User: What is the target, and where does the binder sit on it?

Expert: It is an exonuclease domain-containing protein, possibly just one domain of it. The site is mostly loops, with a few helical residues. Every statement about binding here is inferred from computed structures, and nothing is measured.

User: Here are the sequences.

Target: MNRFAVIDTETTWGDAVMSVGIVIADAVTFELIDKRYYILMPFKDHGGMYTDALYANGIKPDLECSREQAMADLTDFLSNHGATAMFAYNAAFDCRHLPELNHLDWYDIMKVAAYRQHNSSIPDCADCYGTGRLKRGYGVESIYRMLSKERQYCELHNALTDAIDELMIMKLLDHEIDKYTLARI

Starting binder, a 63-residue minibinder: RKYLGMPESEMTDEQKEVYDDFLNQLSLKLSAGAKQGVPLEELLNGPIRNIIDAFEESMEKLS

The predicted pose of the binder on its target:
């Protein structure tokens, strides 16, 4: 593959997708090539756990539109970049919420990032299952802090910035893209 | 729900990962939803249902 996508979704309390953030990266350098951010409207009265993060830090969506319009734009965006590999942190979640993309190849960043045998920044004293998976601190915020050494990092829970941060986790892990074959879902 | 009542003592390490993820997500959604005033019926029919379904699917793949 020449390019891959990293995607993050945020959902309402009614389990509907309210936002999608996506980045396109070079499969050799892991450099960010392009990005898009969608807010899916309308959503139900309550929004979701992270509704307050939708416009955090002055971030604006490329489209604020219906789910149908957003998925059409996203499909064109992926096609224009030749991206057929979807990466996400705990990717089964995003895949379940984006059935329009279930024909693509999906990879779970957490299967690499949260495992002692694949993340050399996990301390020897860390508590892990026999599989190598961290028993605690295996989420985006904790892993980002560990890899970047930025102890004050806070996950914003905005779909675009989280997708960018997840790409940074992949860069900091410093594996070739073929390593993620083991993380295919 | 085939795996929801499974004792932790009967789980493999891979199953314990899945179970721990389930408990953490469940606790997070329930406590945050309650604090934000989300009706319990909405939580149960939306995010909690999704969390349970994801747990059962993951456990089935490991069995």

How do they meet?

Expert: The binder's first helix runs from the target's Tyr129, Gly130 and Thr131, past Tyr138, to Met49. Residues from both binder helices surround the target's Trp13, and the second helix also reaches its Arg96.

User: Each variant builds on the running best. What about tyrosine in place of the binder's Ala32, which rests against the target's Trp13 and Met49?

Expert: Predicted affinity falls. Tyrosine touches the same pair, but the binder's Gln36 loses its hold on Trp13, so the ring may crowd its neighbors.

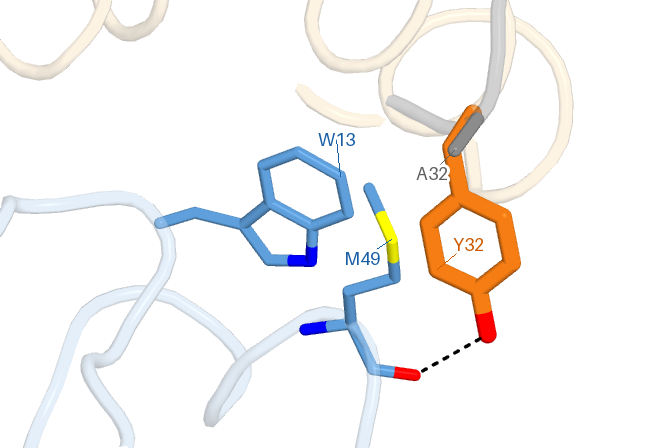
Tyrosine in place of Ala32 by the target's Trp13 and Met49, with the old side chain gray, the new one orange and target residues blue. In every panel, a dashed line is a polar contact in that particular model; the discussion ignores those that don't recur across predictions.

User: And histidine in place of Glu14, a first-helix residue lying against the target's Thr131?

Expert: Computed binding goes down. Histidine keeps that contact, while the distant links from the binder's Asn50 and Glu57 to the target's Arg96 disappear. The local contacts don't explain why.

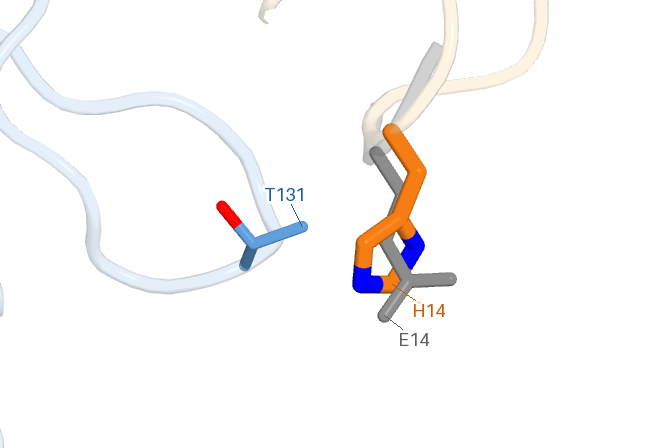
Histidine in place of Glu14, with the target's Thr131.

User: The binder's loop residue Val38 touches the target's Trp13. What does isoleucine do there?

Expert: Predicted affinity stays about level, so the swap is not kept. Isoleucine also reaches the target's His46, apparently to little benefit.

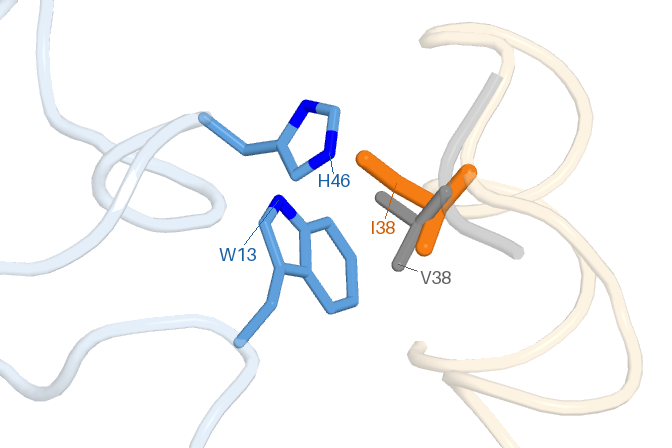
Isoleucine in place of Val38, with the target's Trp13 and His46.

User: The binder's Glu17 hydrogen-bonds to the target's Tyr115 and Thr131 and lies against Tyr129 and Arg133. What about aspartate?

Expert: Computed binding drops sharply, and no reliable bound arrangement emerges. Aspartate keeps the charge but is one carbon shorter, probably too short to reach those partners.

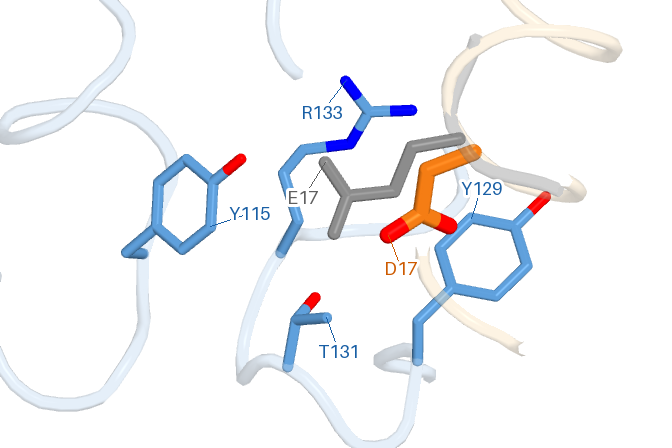
Aspartate in place of Glu17, overlaid on the earlier pose, with the target's Tyr115, Tyr129, Thr131 and Arg133.

User: What about isoleucine in place of the binder's Asn24, which hydrogen-bonds to the target's Tyr138?

Expert: That lowers predicted affinity. Isoleucine only grazes the tyrosine, and with no polar group it cannot replace the bond, which is the likely cost.

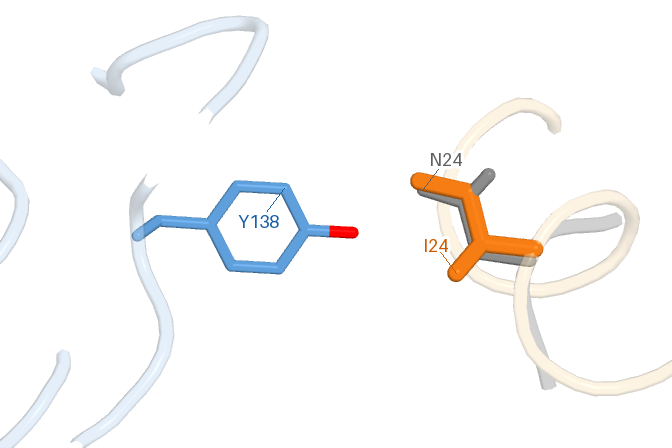
Isoleucine in place of Asn24, with the target's Tyr138.

User: The binder's Asp20 just brushes the target's Tyr129, Arg133, Lys135 and Tyr138. Suppose it becomes tyrosine?

Expert: Computed binding hardly moves, and the running best stands. The ring settles against Tyr129. The binder's Glu17 gains a salt bridge to Arg133 but loses packing with the target's Tyr115, so the effects may cancel.

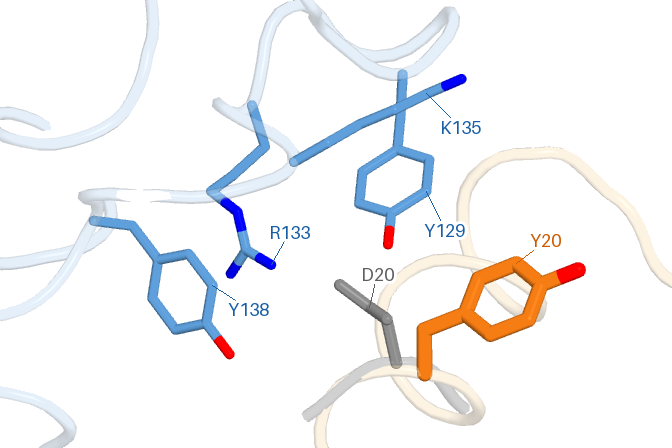
Tyrosine in place of Asp20, with the target's Tyr129, Arg133, Lys135 and Tyr138.

User: The binder's Gln36 hydrogen-bonds to the target's Trp13 and the backbone of Met49. How does tryptophan fare there?

Expert: Predicted affinity goes down. Tryptophan touches both residues without either bond, and the binder's Lys29 and Ala32 lose contact with Met49. It is probably too bulky.

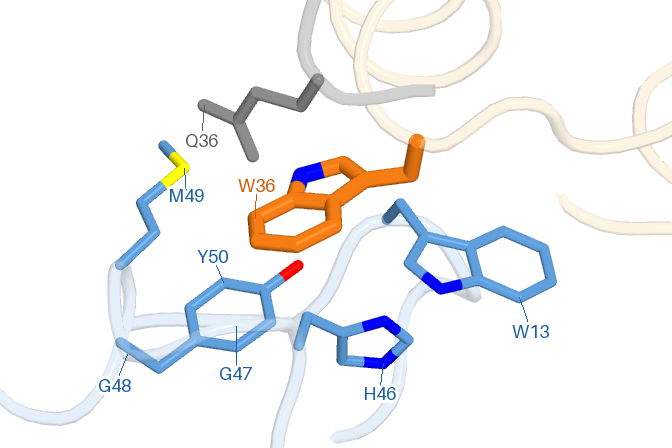
Tryptophan in place of Gln36, with the target's Trp13 and its loop from His46 to Tyr50.

User: And phenylalanine in place of Leu43, which meets the target's Trp13 from the second helix?

Expert: Computed binding weakens. The Trp13 contact remains, but the helix loses its links to the target's Arg96, perhaps because the larger ring shifts it.

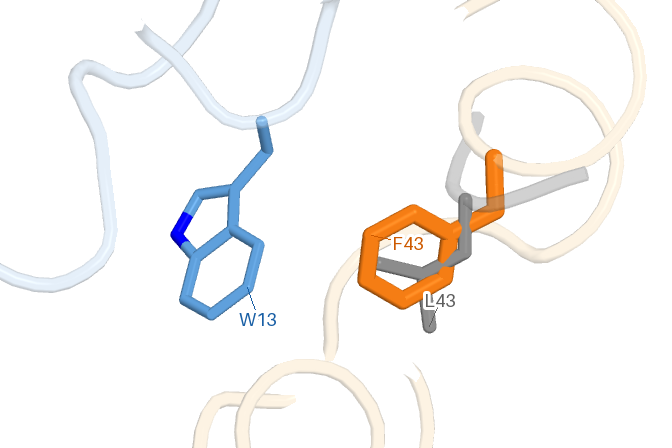
Phenylalanine in place of Leu43, with the target's Trp13.

User: What about valine in place of the binder's Lys29, with tyrosine in place of its Gly46? The lysine lies against the target's Met49, and the glycine skims Trp13, Gly14 and Asp15.

Expert: Together they bring predicted affinity down. Valine scarcely reaches Trp13 or Met49, while tyrosine rests on Gly14. Lost reach at position 29 could matter, but the two effects can't be separated.

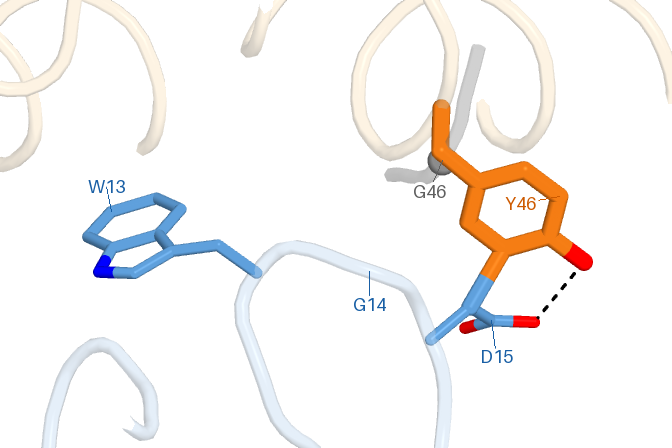
Tyrosine in place of Gly46, with the target's Trp13, Gly14 and Asp15.

User: Then valine in place of the binder's Asp20, with methionine in place of its Ala32? The aspartate only brushes the target around Tyr129 and Tyr138, and the alanine touches Trp13 and Met49.

Expert: Predicted affinity rises, and this becomes the running best. Valine nestles against both tyrosines, and methionine against Met49, although the binder's links to the target's Arg96 are lost. Better nonpolar packing is a plausible reason, but neither swap can be credited alone.

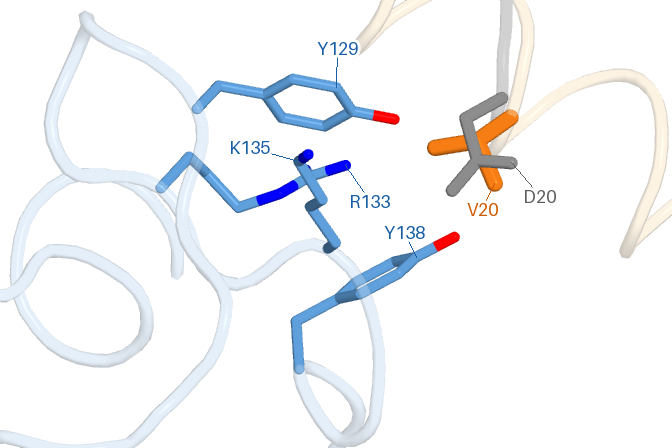
Valine in place of Asp20, with the target's Tyr129, Arg133, Lys135 and Tyr138.

User: The binder's Asp21 makes a salt bridge with the target's Arg133 and a hydrogen bond to Tyr138. What if it is leucine?

Expert: Computed binding goes up, and leucine is carried forward. It fits against the target's Met110 and Tyr138, while the binder's Lys29 now hydrogen-bonds to the target's Thr11 and Thr12. Burying a nonpolar side chain here seems worth more than the salt bridge, since a charged group pays to shed its water.

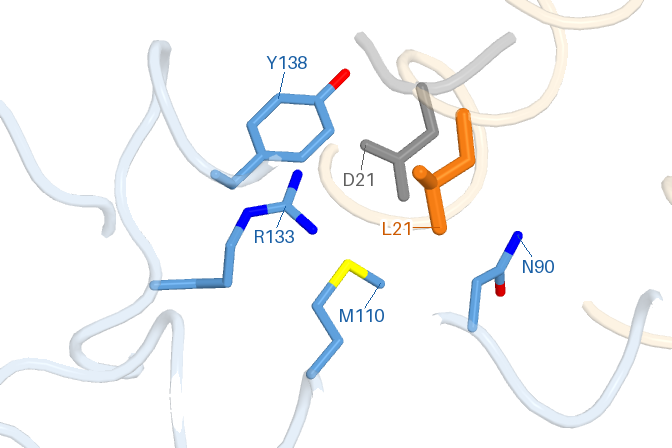
Leucine in place of Asp21, with the target's Asn90, Met110, Arg133 and Tyr138.

User: And aspartate in place of the binder's Leu28, which leans on the target's Met49?

Expert: Predicted affinity falls. Aspartate hardly meets Met49, and the binder's Leu21 slips off the target's Met110. A short, charged group is likely a poor partner for methionine.

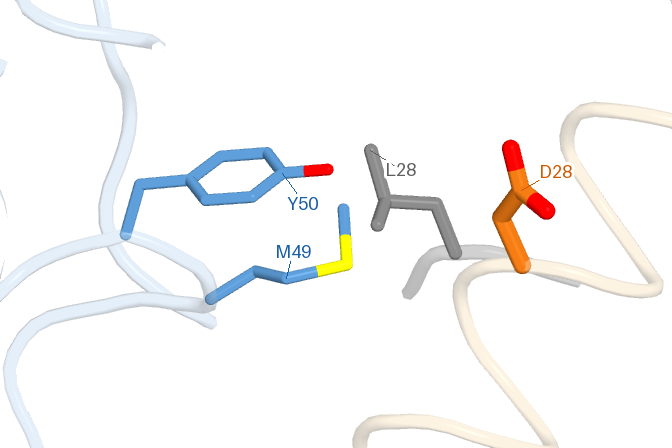
Aspartate in place of Leu28, with the target's Met49 and Tyr50.

User: In the running best, the binder's Gln36 simply lies against the target's Trp13. What about histidine?

Expert: Down goes computed binding. Histidine still touches Trp13, but the binder's Leu21 loses the target's Met110 and Tyr138. As with tryptophan, a rigid ring may seat the helix less well.

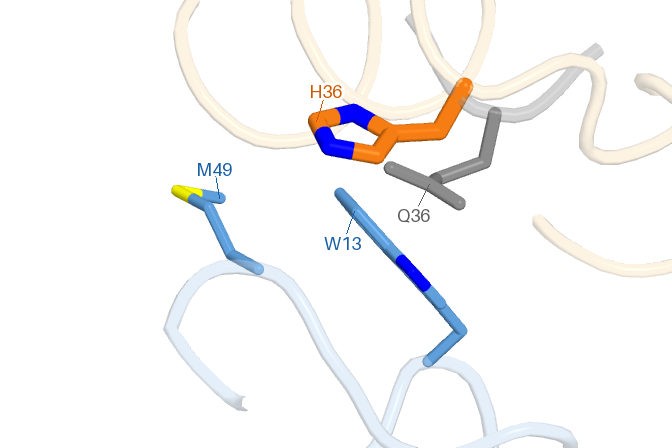
Histidine in place of Gln36, with the old binder overlaid on the new pose, by the target's Trp13 and Met49.

User: The binder's Asp13 touches the target's Tyr129 and hydrogen-bonds to the backbone of Gly130. What does tyrosine do in its place?

Expert: Predicted affinity falls steeply, with no dependable pose. A large ring probably cannot reproduce that short bond to the loop's backbone.

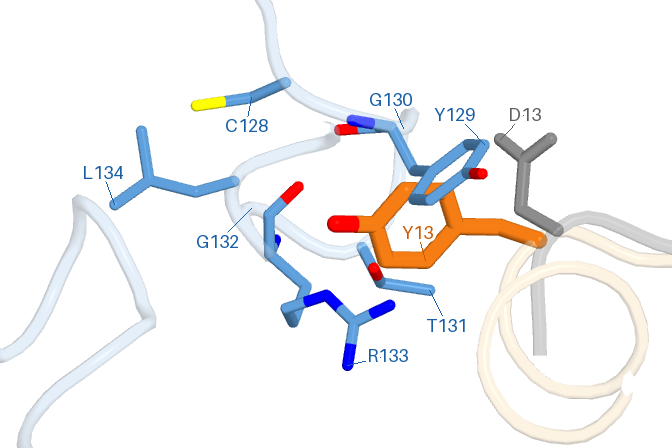
Tyrosine in place of Asp13, overlaid on the earlier pose, with the target's residues Cys128 to Leu134.

User: The binder's Lys29 now bonds to the target's Thr11 and the Thr12 backbone, touches Trp13 and forms a salt bridge with Asp15. What about leucine?

Expert: Computed binding goes down. Of those partners, leucine keeps only Trp13. The polar cluster appears to need lysine's long reach and charged tip.

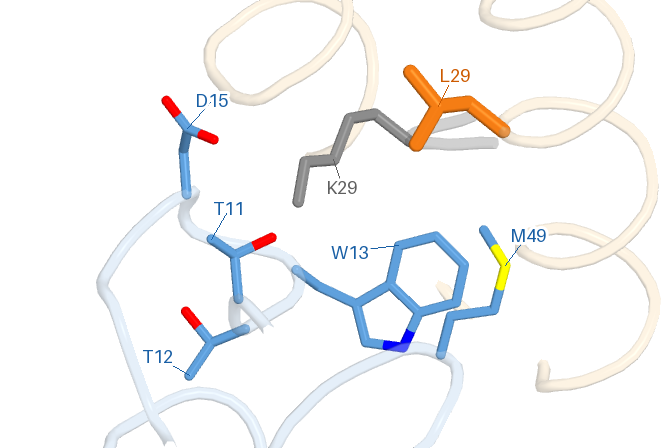
Leucine in place of Lys29, with the target's Thr11, Thr12, Trp13, Asp15 and Met49.

User: And glutamate in place of the binder's Gln25, which only grazes the target's Asn90, Phe93 and Arg96?

Expert: Predicted affinity rises, giving a new running best. Glutamate lies against Phe93 and forms a salt bridge with Arg96, and the binder's Leu28 picks up the target's Tyr50. These gains seem to outweigh the like charge of the target's nearby Asp15.

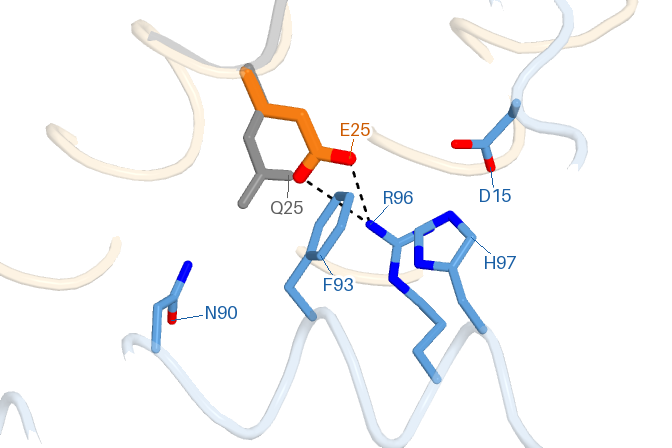
Glutamate in place of Gln25, with the target's Asp15, Asn90, Phe93, Arg96 and His97.

User: What about leucine in place of the binder's Asp13, still against the target's Tyr129 and bonded to the Gly130 backbone?

Expert: Computed binding plunges, and the binder can't be placed with confidence. Leucine is close to aspartate in size, so the missing hydrogen bond or charge, more than bulk, probably explains both results here.

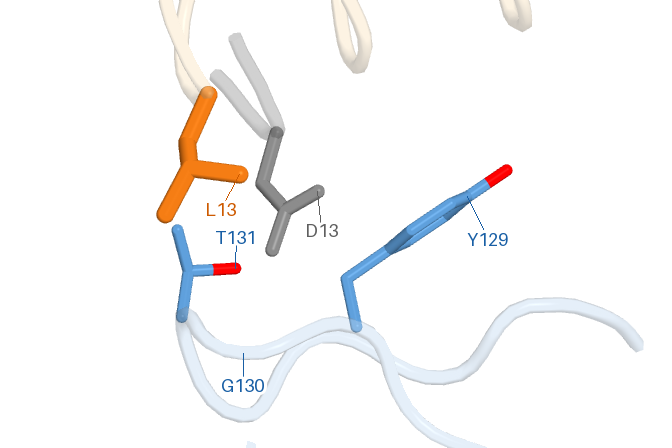
Leucine in place of Asp13, with the target's Tyr129, Gly130 and Thr131.

User: And leucine in place of the binder's Glu17, which bonds to the target's Tyr115, Thr131 and Arg133 and touches Tyr129?

Expert: There is a large fall in predicted affinity, again without a trustworthy pose. Taken with the aspartate result, this suggests the position needs both glutamate's length and its polar end.

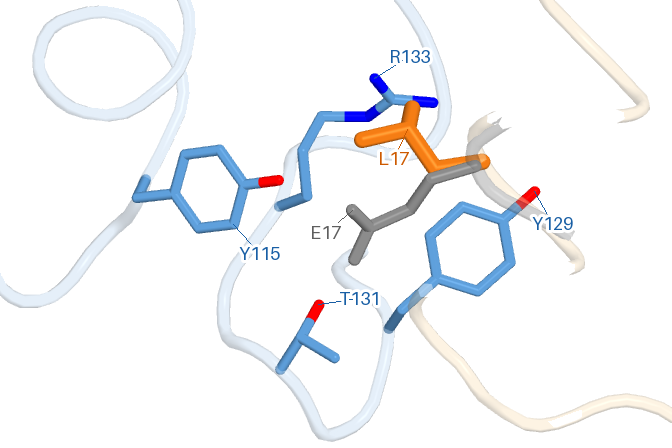
Leucine in place of Glu17, overlaid on the earlier pose, with the target's Tyr115, Tyr129, Thr131 and Arg133.

User: Which design comes out best overall?

Expert: The one carrying Val20, Leu21, Glu25 and Met32. Its computed binding is far above that of the start, and its interface is confidently predicted.

Its sequence: RKYLGMPESEMTDEQKEVYVLFLNELSLKLSMGAKQGVPLEELLNGPIRNIIDAFEESMEKLS

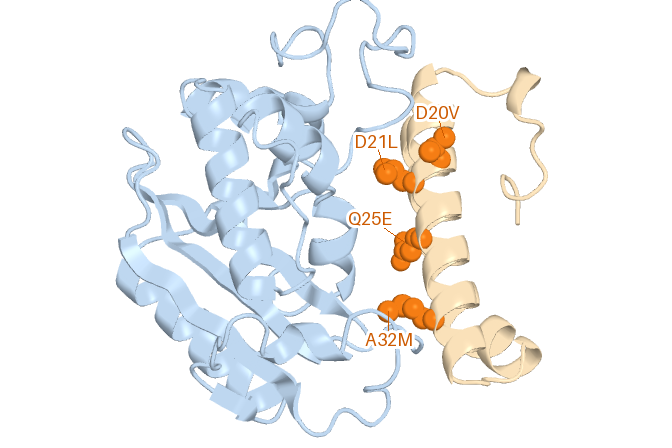
The final complex, with the target pale blue, the binder pale orange and the changed side chains as orange spheres.

User: So what does this target want from a binder?

Expert: Above all, the predictions favor keeping the binder's Asp13 and Glu17 as polar anchors on the target's loop from Tyr129 to Arg133. Along the same helix, they favor Asn24 bonding to the target's Tyr138, Glu25 pairing with its Arg96, and Lys29 reaching its Thr11, Thr12 and Asp15.

Nonpolar side chains suit the spaces between: the binder's Leu21 against the target's Met110 and Tyr138, and Leu28 against Met49 and Tyr50. The binder's Val20 and Met32 are favored as a pair.

The predictions argue against shortening Glu17, replacing those polar contacts with nonpolar groups, putting aspartate at binder position 28, or adding aromatic rings at positions 32, 36 and 43 around the target's Trp13.